User: A nanobody has to pay for every polar group it strips of water, while fitting its hydrophobic side chains to whatever the target exposes. How does that balance play out on the putative bacterial iron-sulfur cluster insertion protein ErpA?

The target is: MNAPADEILAPVLLTDSATDKIRSILEEENNLDLKLRVFVSGGGCSGFQYGFTFEETAAADDTIVEKNGVELVIDPMSFQYLVGAEIDYKEDLEGAQFVIRNPNATTTCGCGSSFSL

The starting nanobody is: QLQLVESGGGLVQAGGSLRLSCTASGFGIMMGWFRQGPGKEREFVASIDTMLGLTYYADSVKGRFTISRDNAKNTLYLQMNSLKSEDTAVYYCAAGKSTVGYSEDEWDYWGKGTRVTVSS

Folding the sequences together gives this model.
């Protein structure tokens, strides 16, 4: 047994790269109090798809992940599909975009924004 | 506060190509293009989810138009190929801070538009 329990049971992980990018967006908007909601909805090429919203407030039953002044907010319904997922930001010469690595997904659409269980 | 400036419009012959650009003064989580032709309502053309890179197109432009975004950020492009007279319109850049609902009514910021005229 070599993994800490929080790595196995971690809610949703923000990488340093993703956190830095979100913070830079909030700084550019002059509103470090905004929160990033991530959610899962039906649809997409694989049956489920990820969505994002900037919001000023969280609901009482939301899961909140805080890292370096950035707040990620997840509603209880979406959380069950996202537990253990990692949100990363990849930047290279070909492009820059957020990537979600979701261990609960059995397939991911080629675009990376849809998945099945 | 988010300002969107379109450019690249002009007169082009049918069958030709044109590339529109939109520079943004800040971040839009969803960016896209709408157009309004003579005597018509403004209609959706294409959009891109700037977080995950997912693109969407109206049926009337699929296969002819390509939306893209510069990875240096905040510059949106619309490559328009195989242009038809029915593509004549004022093209508007739009942006939103939310992808919720995928409703076109969720677009918070709009440019002033750039005119595209396709002659036959």
């Amino acid at each position: 047994m070599n993994a800490p329990a929080d790595e196995i049971l971690a809610p949703v992980l923000l990488t340093d790269s993703a956190t830095d990018k979100i913070r830079s967006i909030l700084e550019e908007e002059n509103n470090l109090d905004l929160k990033l909601r991530v959610f899962v909805s039906g649809g997409g090429c694989s049956g489920f798809q990820y969505g994002f919203t900037f919001e000023e407030t969280a609901a009482a039953d939301d899961t909140i992940v805080e890292k370096n002044g950035v707040e990620l907010v997840i509603d209880p319904m979406s959380f069950q599909y996202l537990v253990g997922a990692e949100i990363d930001y990849k930047e290279d010469l070909e492009g820059a975009q957020f990537v979600i690595r979701n261990p609960n997904a059995t397939t991911t659409c080629g675009c990376g924004s849809s998945f099945s269980l | 506060q988010l300002q969107l400036v379109e450019s690249g419009g002009g007169l082009v012959q049918a069958g030709g190509s044109l590339r529109l650009s939109c520079t943004a003064s800040g971040f839009g989580i969803m960016m896209g293009w709408f157009r309004q032709g003579p005597g018509k309502e403004r209609e959706f053309v294409a959009s891109i989810d700037t977080m995950l890179g997912l693109t969407y197109y109206a049926d009337s432009v699929k296969g002819r138009f390509t939306i893209s975004r510069d990875n240096a950020k905040n510059t949106l492009y619309l490559q328009m190929n195989s242009l038809k007279s029915e593509d004549t319109a004022v093209y508007y850049c739009a942006a939103g801070k939310s992808t919720v609902g995928y409703s076109e009514d969720e677009w918070d910021y709009w440019g002033k538009g750039t005119r595209v005229t396709v002659s036959s």

Model: We can compare each variant with the running best, initially the starting nanobody. Every structure and change in binding described here is predicted, not measured. Residues are numbered sequentially along each chain, without an antibody numbering scheme, and mutations are always in the binder.

User: Good or bad for binding: p.Met51Ile with p.Tyr102Ser?

Model: Bad, by prediction. A flexible side chain becomes branched and an aromatic ring is removed, but neither design docks convincingly, so contacts cannot explain the decline. The start remains the running best.

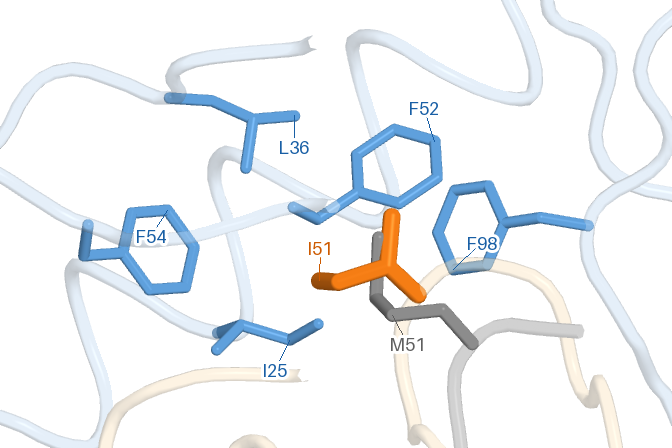
Close-up of p.Met51Ile with target Leu36, Phe52 and Phe98, showing the old side chain in gray, the new in orange and target residues in blue. These views use one predicted model apiece and draw its polar contacts as dashes; the text follows the consensus of the predictions, so the two can differ.

User: Does the p.Leu54Thr variant outperform the running best?

Model: Yes, it is predicted to bind far better. Where there was no reliable placement, binder Thr54 now rests against target Cys111 and Ser113 and hydrogen bonds to the serine. A smaller side chain bearing a hydroxyl plausibly suits this loop better than leucine. The mutation is carried forward.

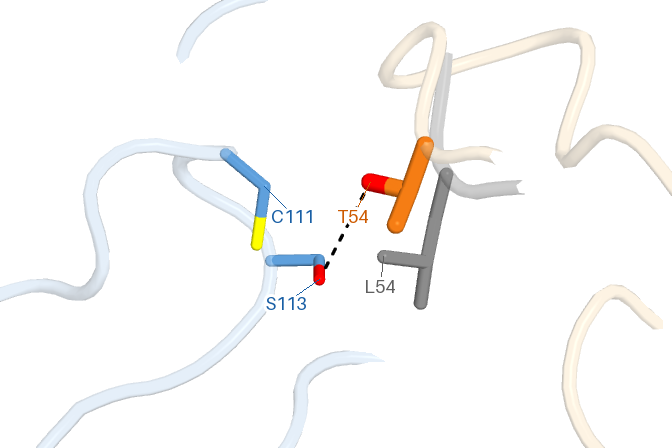
The p.Leu54Thr mutation with target Cys111 and Ser113.

User: Characterise the effect of p.Phe27Trp.

Model: Unfavourable: modelled binding suffers. Binder Phe27 lies against target Ile25 and Phe54, with its backbone hydrogen bonded to target Glu29. Tryptophan keeps only Ile25 of these and reaches target Lys21, while binder Asn74 loses its hydrogen bond to target Glu28. The double ring may be too large to sit where phenylalanine does.

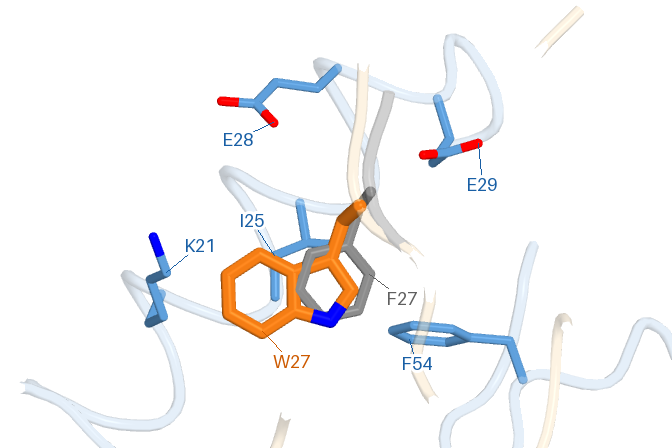
The p.Phe27Trp mutation with target Lys21, Ile25, Glu29 and Phe54.

User: So if I introduce p.Tyr56Arg and p.Lys97Phe, does binding go down?

Model: Yes, it is expected to drop. Binder Tyr56 grazes target Gln49 and Ser113, whereas arginine finds no lasting partner. Binder Phe97 trades lysine's backbone hydrogen bond to target Thr53 for one to target Phe54, and leans on that residue and Glu29. However, the binder's Asn74 bond goes, as does its Val100 contact with target Gln49. New contacts need not mean a net gain.

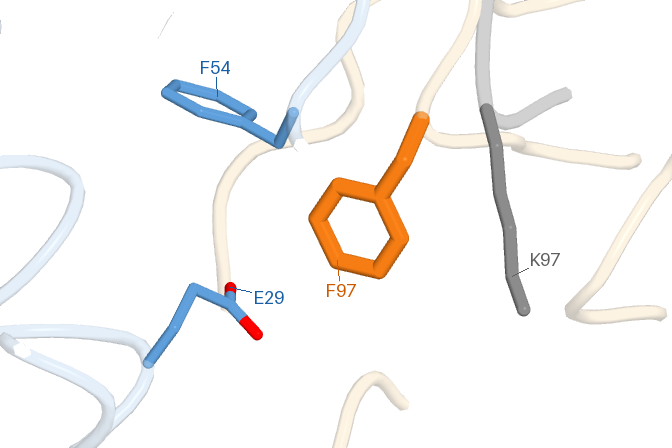
The p.Lys97Phe mutation with target Glu29 and Phe54.

User: Is it true, as my colleague thinks, that p.Thr54Ile binds more poorly than the running best?

Model: Yes, the prediction agrees with your colleague. Isoleucine still touches target Ser113 but loses the hydrogen bond to it and the contact with target Cys111. Binder Asn74 also releases target Glu28. Both side chains branch at the beta carbon, so threonine's advantage probably lies in its hydroxyl or smaller size.

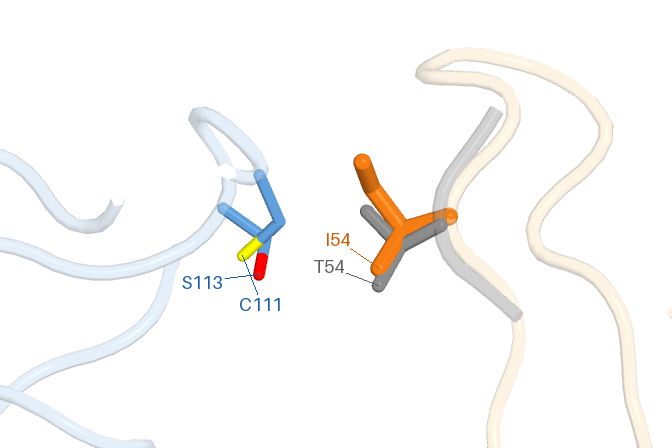
The p.Thr54Ile mutation with target Cys111 and Ser113.

User: How would you describe the impact of p.Leu52Trp with p.Ser98Thr?

Model: Strongly negative, the predictions suggest. Binder Leu52 nestles among target Phe52, Phe98, Ile100 and Ser113, while binder Ser98 only skims target Phe39, Phe52 and Thr53. The variant has no dependable binding mode. Tryptophan may overcrowd that largely hydrophobic patch, although the threonine could contribute.

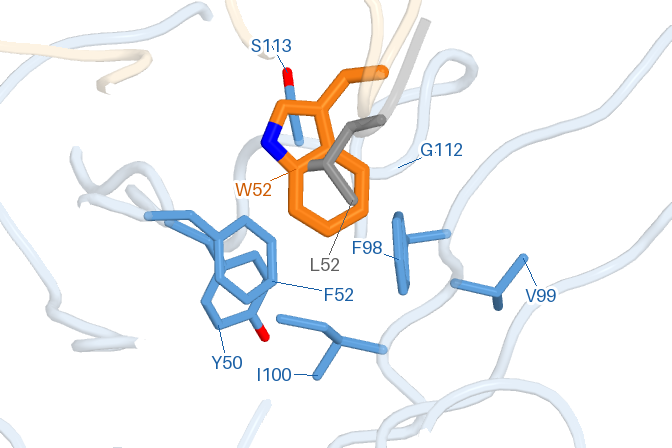
The p.Leu52Trp mutation with target Phe52, Phe98, Ile100 and Ser113.

User: Good or bad for binding: p.Ile29Met with p.Leu52Pro?

Model: Very bad, as modelled. Binder Ile29 ordinarily lies along target Phe52, Thr53 and Phe54, sharing the first with binder Leu52. With both replaced, no convincing complex forms. Proline shortens the side chain's reach and constrains the backbone, while methionine is more flexible than isoleucine, so either might spoil the fit.

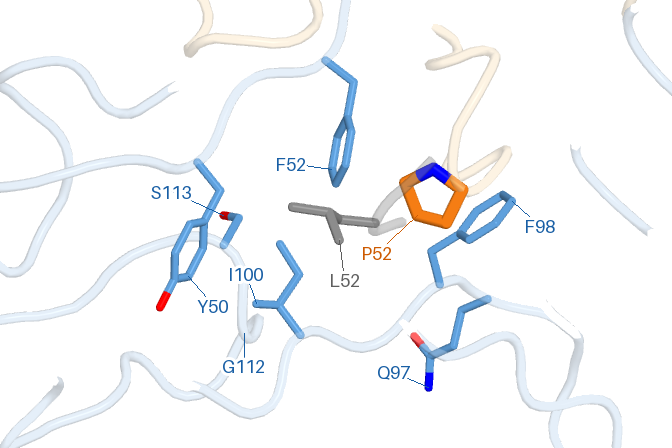
The p.Leu52Pro mutation with target Phe52, Phe98 and Ile100.

User: Is it correct that p.Lys97Leu with p.Ser98Tyr outperforms the running best?

Model: No, it is predicted to underperform. Binder Tyr98 settles against target Phe54, which Leu97 merely brushes, and the backbone bond to target Thr53 is gone. The nanobody shifts, losing its Thr99 backbone pairing with target Phe52, its Val100 contact with target Phe39 and its Asn74 bond. Accommodating the new side chains seems to pull this loop off the target strand.

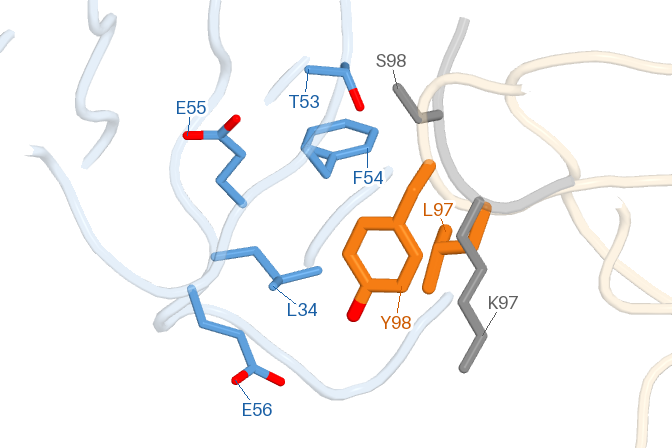
The p.Lys97Leu and p.Ser98Tyr mutations with target Thr53 and Phe54, the old binder overlaid on the new pose.

User: Characterise the effect of p.Tyr56Gln with p.Val100Leu.

Model: Unfavourable: computed binding weakens. Binder Leu100 meets target Phe39 and Gln49 just as valine does, so its extra carbon buys no new partner. Binder Gln56 gives up tyrosine's light contacts, and the Asn74 bond disappears again. Neither mutation can be blamed alone.

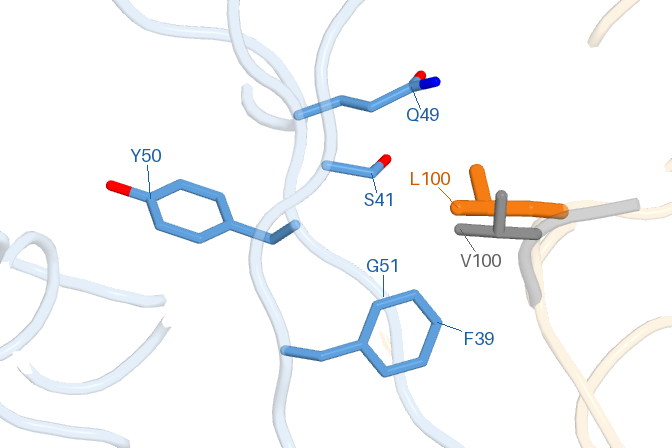
The p.Val100Leu mutation with target Phe39 and Gln49.

User: If I introduce p.Thr99Pro and p.Tyr102Pro, does binding go down?

Model: No, predicted binding goes up. Binder Thr99 hydrogen bonds to the backbone of target Phe52; proline, lacking both hydroxyl and amide hydrogen, instead presses against target Phe39 and Phe52. Binder Pro102 drops tyrosine's faint contact with target Gln49.

Elsewhere in the binder, Met51 gains contact with target Phe54, Tyr56 hydrogen bonds to target Gln49, and Lys97 forms a salt bridge with target Glu29. These gains apparently outweigh Ile29 leaving target Phe52 and Leu52 leaving target Phe98 and Ile100. Both prolines enter the running best, with their separate contributions unknown.

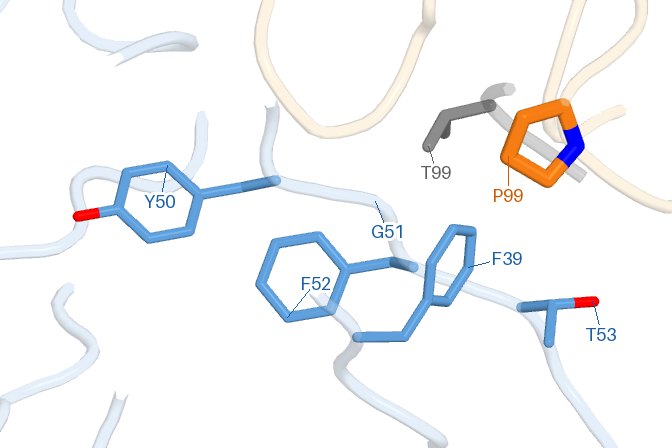
The p.Thr99Pro mutation with target Phe39 and Phe52.

User: My colleague thinks p.Gly26Ala with p.Leu52Gln binds more poorly. What is your opinion?

Model: It is predicted to bind far more poorly. Binder Gly26 hardly meets target Glu28 and Glu29, while binder Leu52 sits against target Tyr50, Phe52 and Ser113. The variant cannot be placed reliably. Burying an amide among aromatic rings is probably costly, though losing glycine's backbone freedom may also matter.

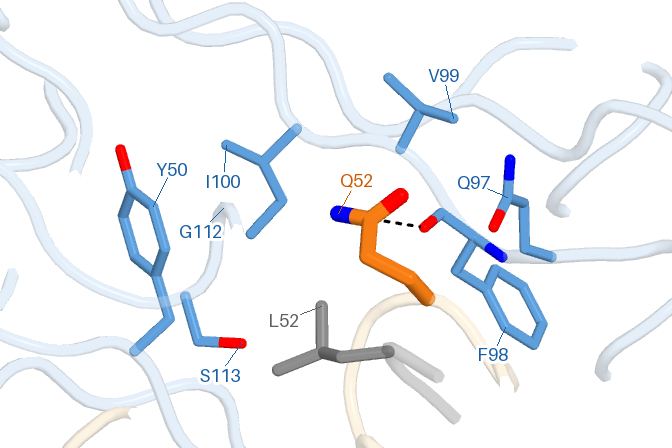
The p.Leu52Gln mutation with target Tyr50, Phe98 and Ser113.

User: How would you describe the impact of p.Phe27Ser with p.Thr54Asn?

Model: Severely negative, by prediction. No trustworthy arrangement remains. Serine removes the ring that touches target Ile25, Glu29 and Phe54, and asparagine changes the shape of the group bonding to target Ser113. Lost hydrophobic burial is a reasonable explanation, but the effects are not separated.

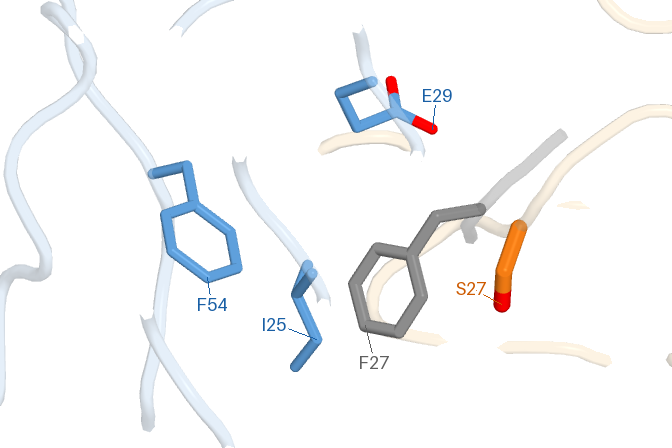
The p.Phe27Ser mutation with target Ile25, Glu29 and Phe54, the variant overlaid on the earlier design's pose.

User: Good or bad for binding: p.Gly26Pro with p.Pro99Leu?

Model: Bad, by a large computed margin. Binder Pro26 leans on target Glu28, and Leu99 keeps target Phe39 but loses target Phe52. Binder Ile29 regains target Phe52, and Leu52 exchanges target Ser113 for Phe98 and Ile100. The binder's Met51 contact with target Phe54 and Tyr56 bond to target Gln49 vanish. A stiffer backbone at 26 or a bulkier residue at 99 could be responsible.

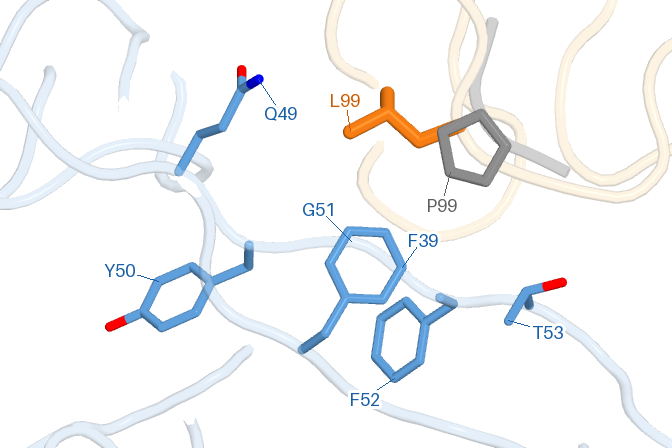
The p.Pro99Leu mutation with target Phe39 and Phe52.

User: Does p.Met51Trp with p.Leu52Met outperform the running best?

Model: No, it falls far short in the predictions. Binder Met51 lies among target Ile25, Leu36, Phe52, Phe54 and Phe98, pairing backbones with the last, and Leu52 covers the adjoining patch. The variant finds no credible placement. Both replacements are hydrophobic, which suggests that shape matters too, with tryptophan perhaps too bulky.

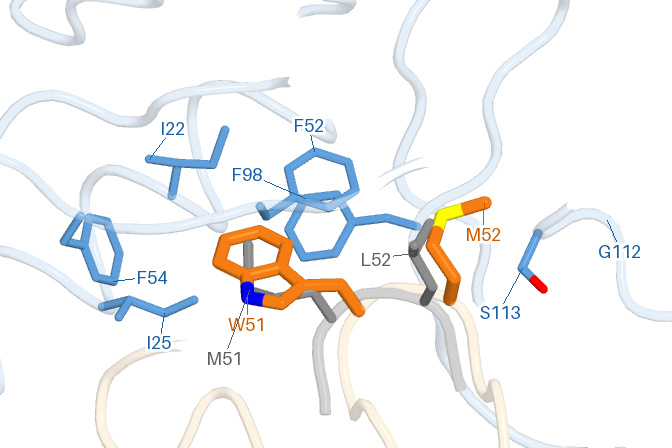
The p.Met51Trp and p.Leu52Met mutations with target Ile25, Phe52, Phe54 and Phe98.

User: Characterise the effect of p.Met51Ile with p.Gly53Asn.

Model: Highly unfavourable: expected binding suffers greatly, and the docking becomes uncertain. Branched isoleucine may not thread between the target's rings as methionine does. Binder Gly53 only brushes target Gln97, but adding a side chain there could disturb its loop.

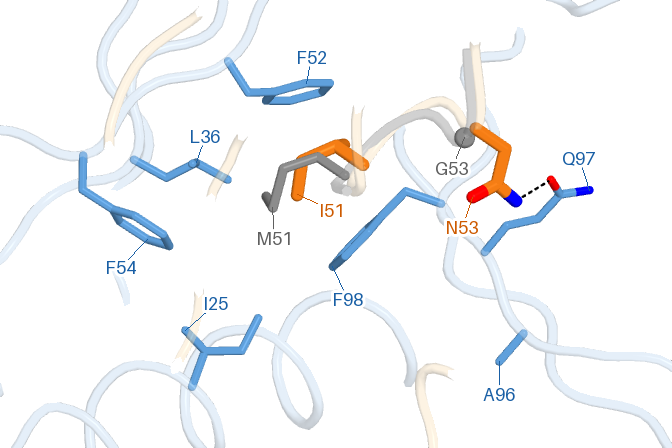
The p.Met51Ile and p.Gly53Asn mutations with target Phe52, Gln97 and Phe98.

User: So if I introduce p.Ser98Arg, does binding go down?

Model: No, predicted binding holds about steady. Serine and arginine alike make only glancing contact with target Thr53, so the added charge seems to go unused. Binder Asn71 loses a hydrogen bond to the backbone of target Ala96 at no evident cost. The running best keeps serine.

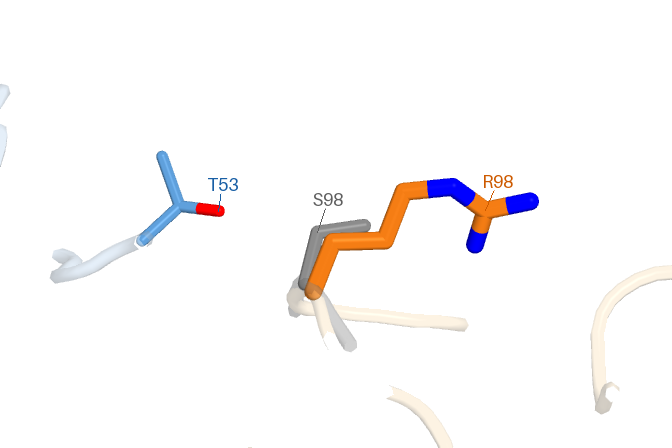
The p.Ser98Arg mutation with target Thr53.

User: Does p.Phe27Tyr with p.Pro99Asn bind more poorly, as my colleague thinks?

Model: No, it is predicted to bind more strongly. Binder Tyr27 retains target Ile25 and Phe54 and the backbone bond to Glu29, though it no longer rests against that glutamate. Binder Asn99 replaces proline's contacts with hydrogen bonds to the backbone of target Tyr50 and Phe52, lying over Gly51. An amide both donates and accepts hydrogen bonds, which plausibly suits an exposed strand.

Binder Ser98 also bonds to the backbone of target Phe52, Ile29 regains that residue, and Leu52 swaps target Tyr50 for Phe98. Binder Met51 leaves target Phe54, and Thr54 loses its bond to target Ser113. Both mutations are carried forward, and neither can take sole credit.

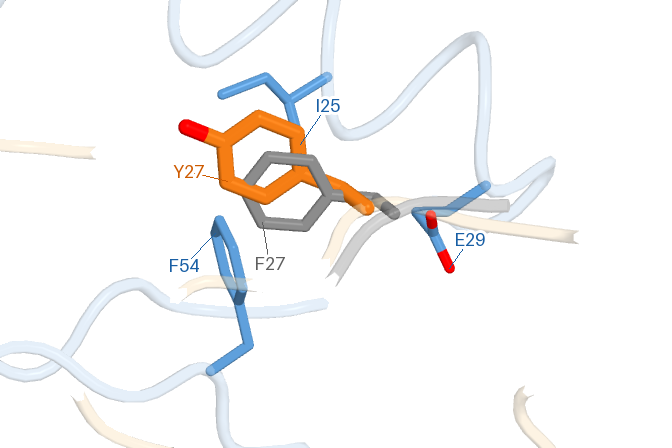
The p.Phe27Tyr mutation with target Ile25, Glu29 and Phe54.

User: How would you describe the impact of p.Asn99His?

Model: Strongly negative, as modelled. Histidine makes only a backbone-to-backbone bond with target Phe52, without asparagine's side-chain bonds. Binder Ser98 loses its bond to that residue, and Val100 leaves target Phe39. Binder Tyr27, Leu52 and Thr54 recover their interactions with target Glu29, Tyr50 and Ser113 respectively, but do not compensate. The larger ring probably cannot match the amide's fit, and asparagine stays.

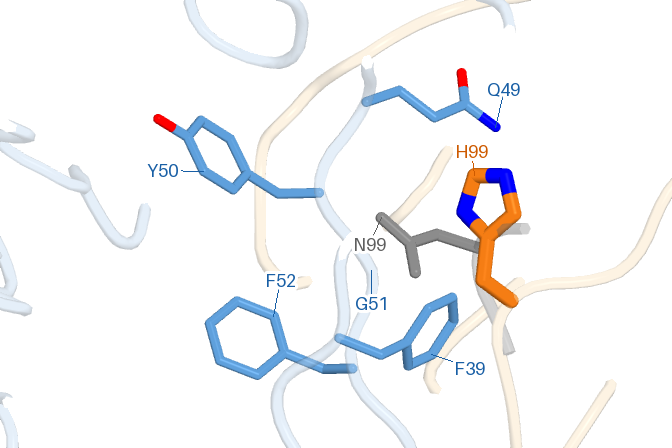
The p.Asn99His mutation with target Tyr50, Gly51 and Phe52.

User: Which design comes out best overall?

Model: The one carrying p.Phe27Tyr, p.Leu54Thr, p.Thr99Asn and p.Tyr102Pro relative to the start. It is predicted to bind far better than the start, with a confidently modelled interface.

Its sequence is: QLQLVESGGGLVQAGGSLRLSCTASGYGIMMGWFRQGPGKEREFVASIDTMLGTTYYADSVKGRFTISRDNAKNTLYLQMNSLKSEDTAVYYCAAGKSNVGPSEDEWDYWGKGTRVTVSS

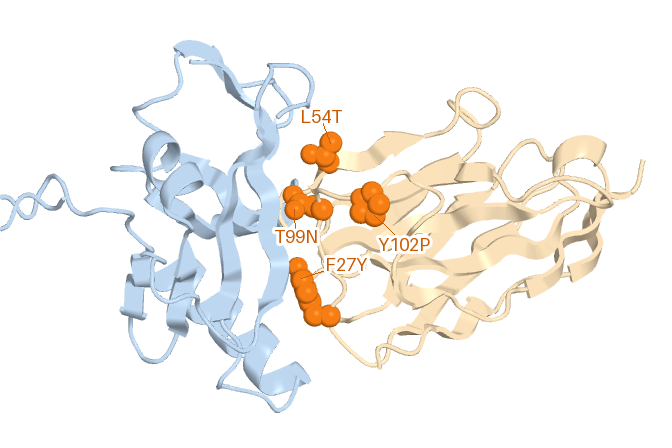
The whole final complex, with the target pale blue, the binder pale orange and side chains that differ from the start as orange spheres.

User: What does this target want from a binder?

Model: The predictions favour closely fitted hydrophobic side chains around target Phe52, Phe54 and Phe98. The binder supplies a single aromatic ring at 27, isoleucine at 29, flexible methionine at 51 and leucine at 52. At the target's Cys111 loop, small, polar threonine at binder position 54 fares better than leucine or isoleucine, although its hydrogen bond appears dispensable.

They also favour hydrogen bonding along the target strand from Tyr50 to Thr53, through binder Asn99, Ser98 and the Lys97 backbone, with Val100 covering target Phe39, Gln49 and Gly51. Binder position 99 seems to prefer compact residues, since proline and asparagine appear in improved variants, and leucine and histidine in much poorer ones.

They argue against tryptophan at binder position 27 and, less certainly because those mutations come in pairs, against replacing Gly26, Met51, Leu52 or Tyr56. Added bulk generally goes unrewarded; the predictions favour side chains that fit the aromatic patch while leaving the neighbouring loop in place along the strand.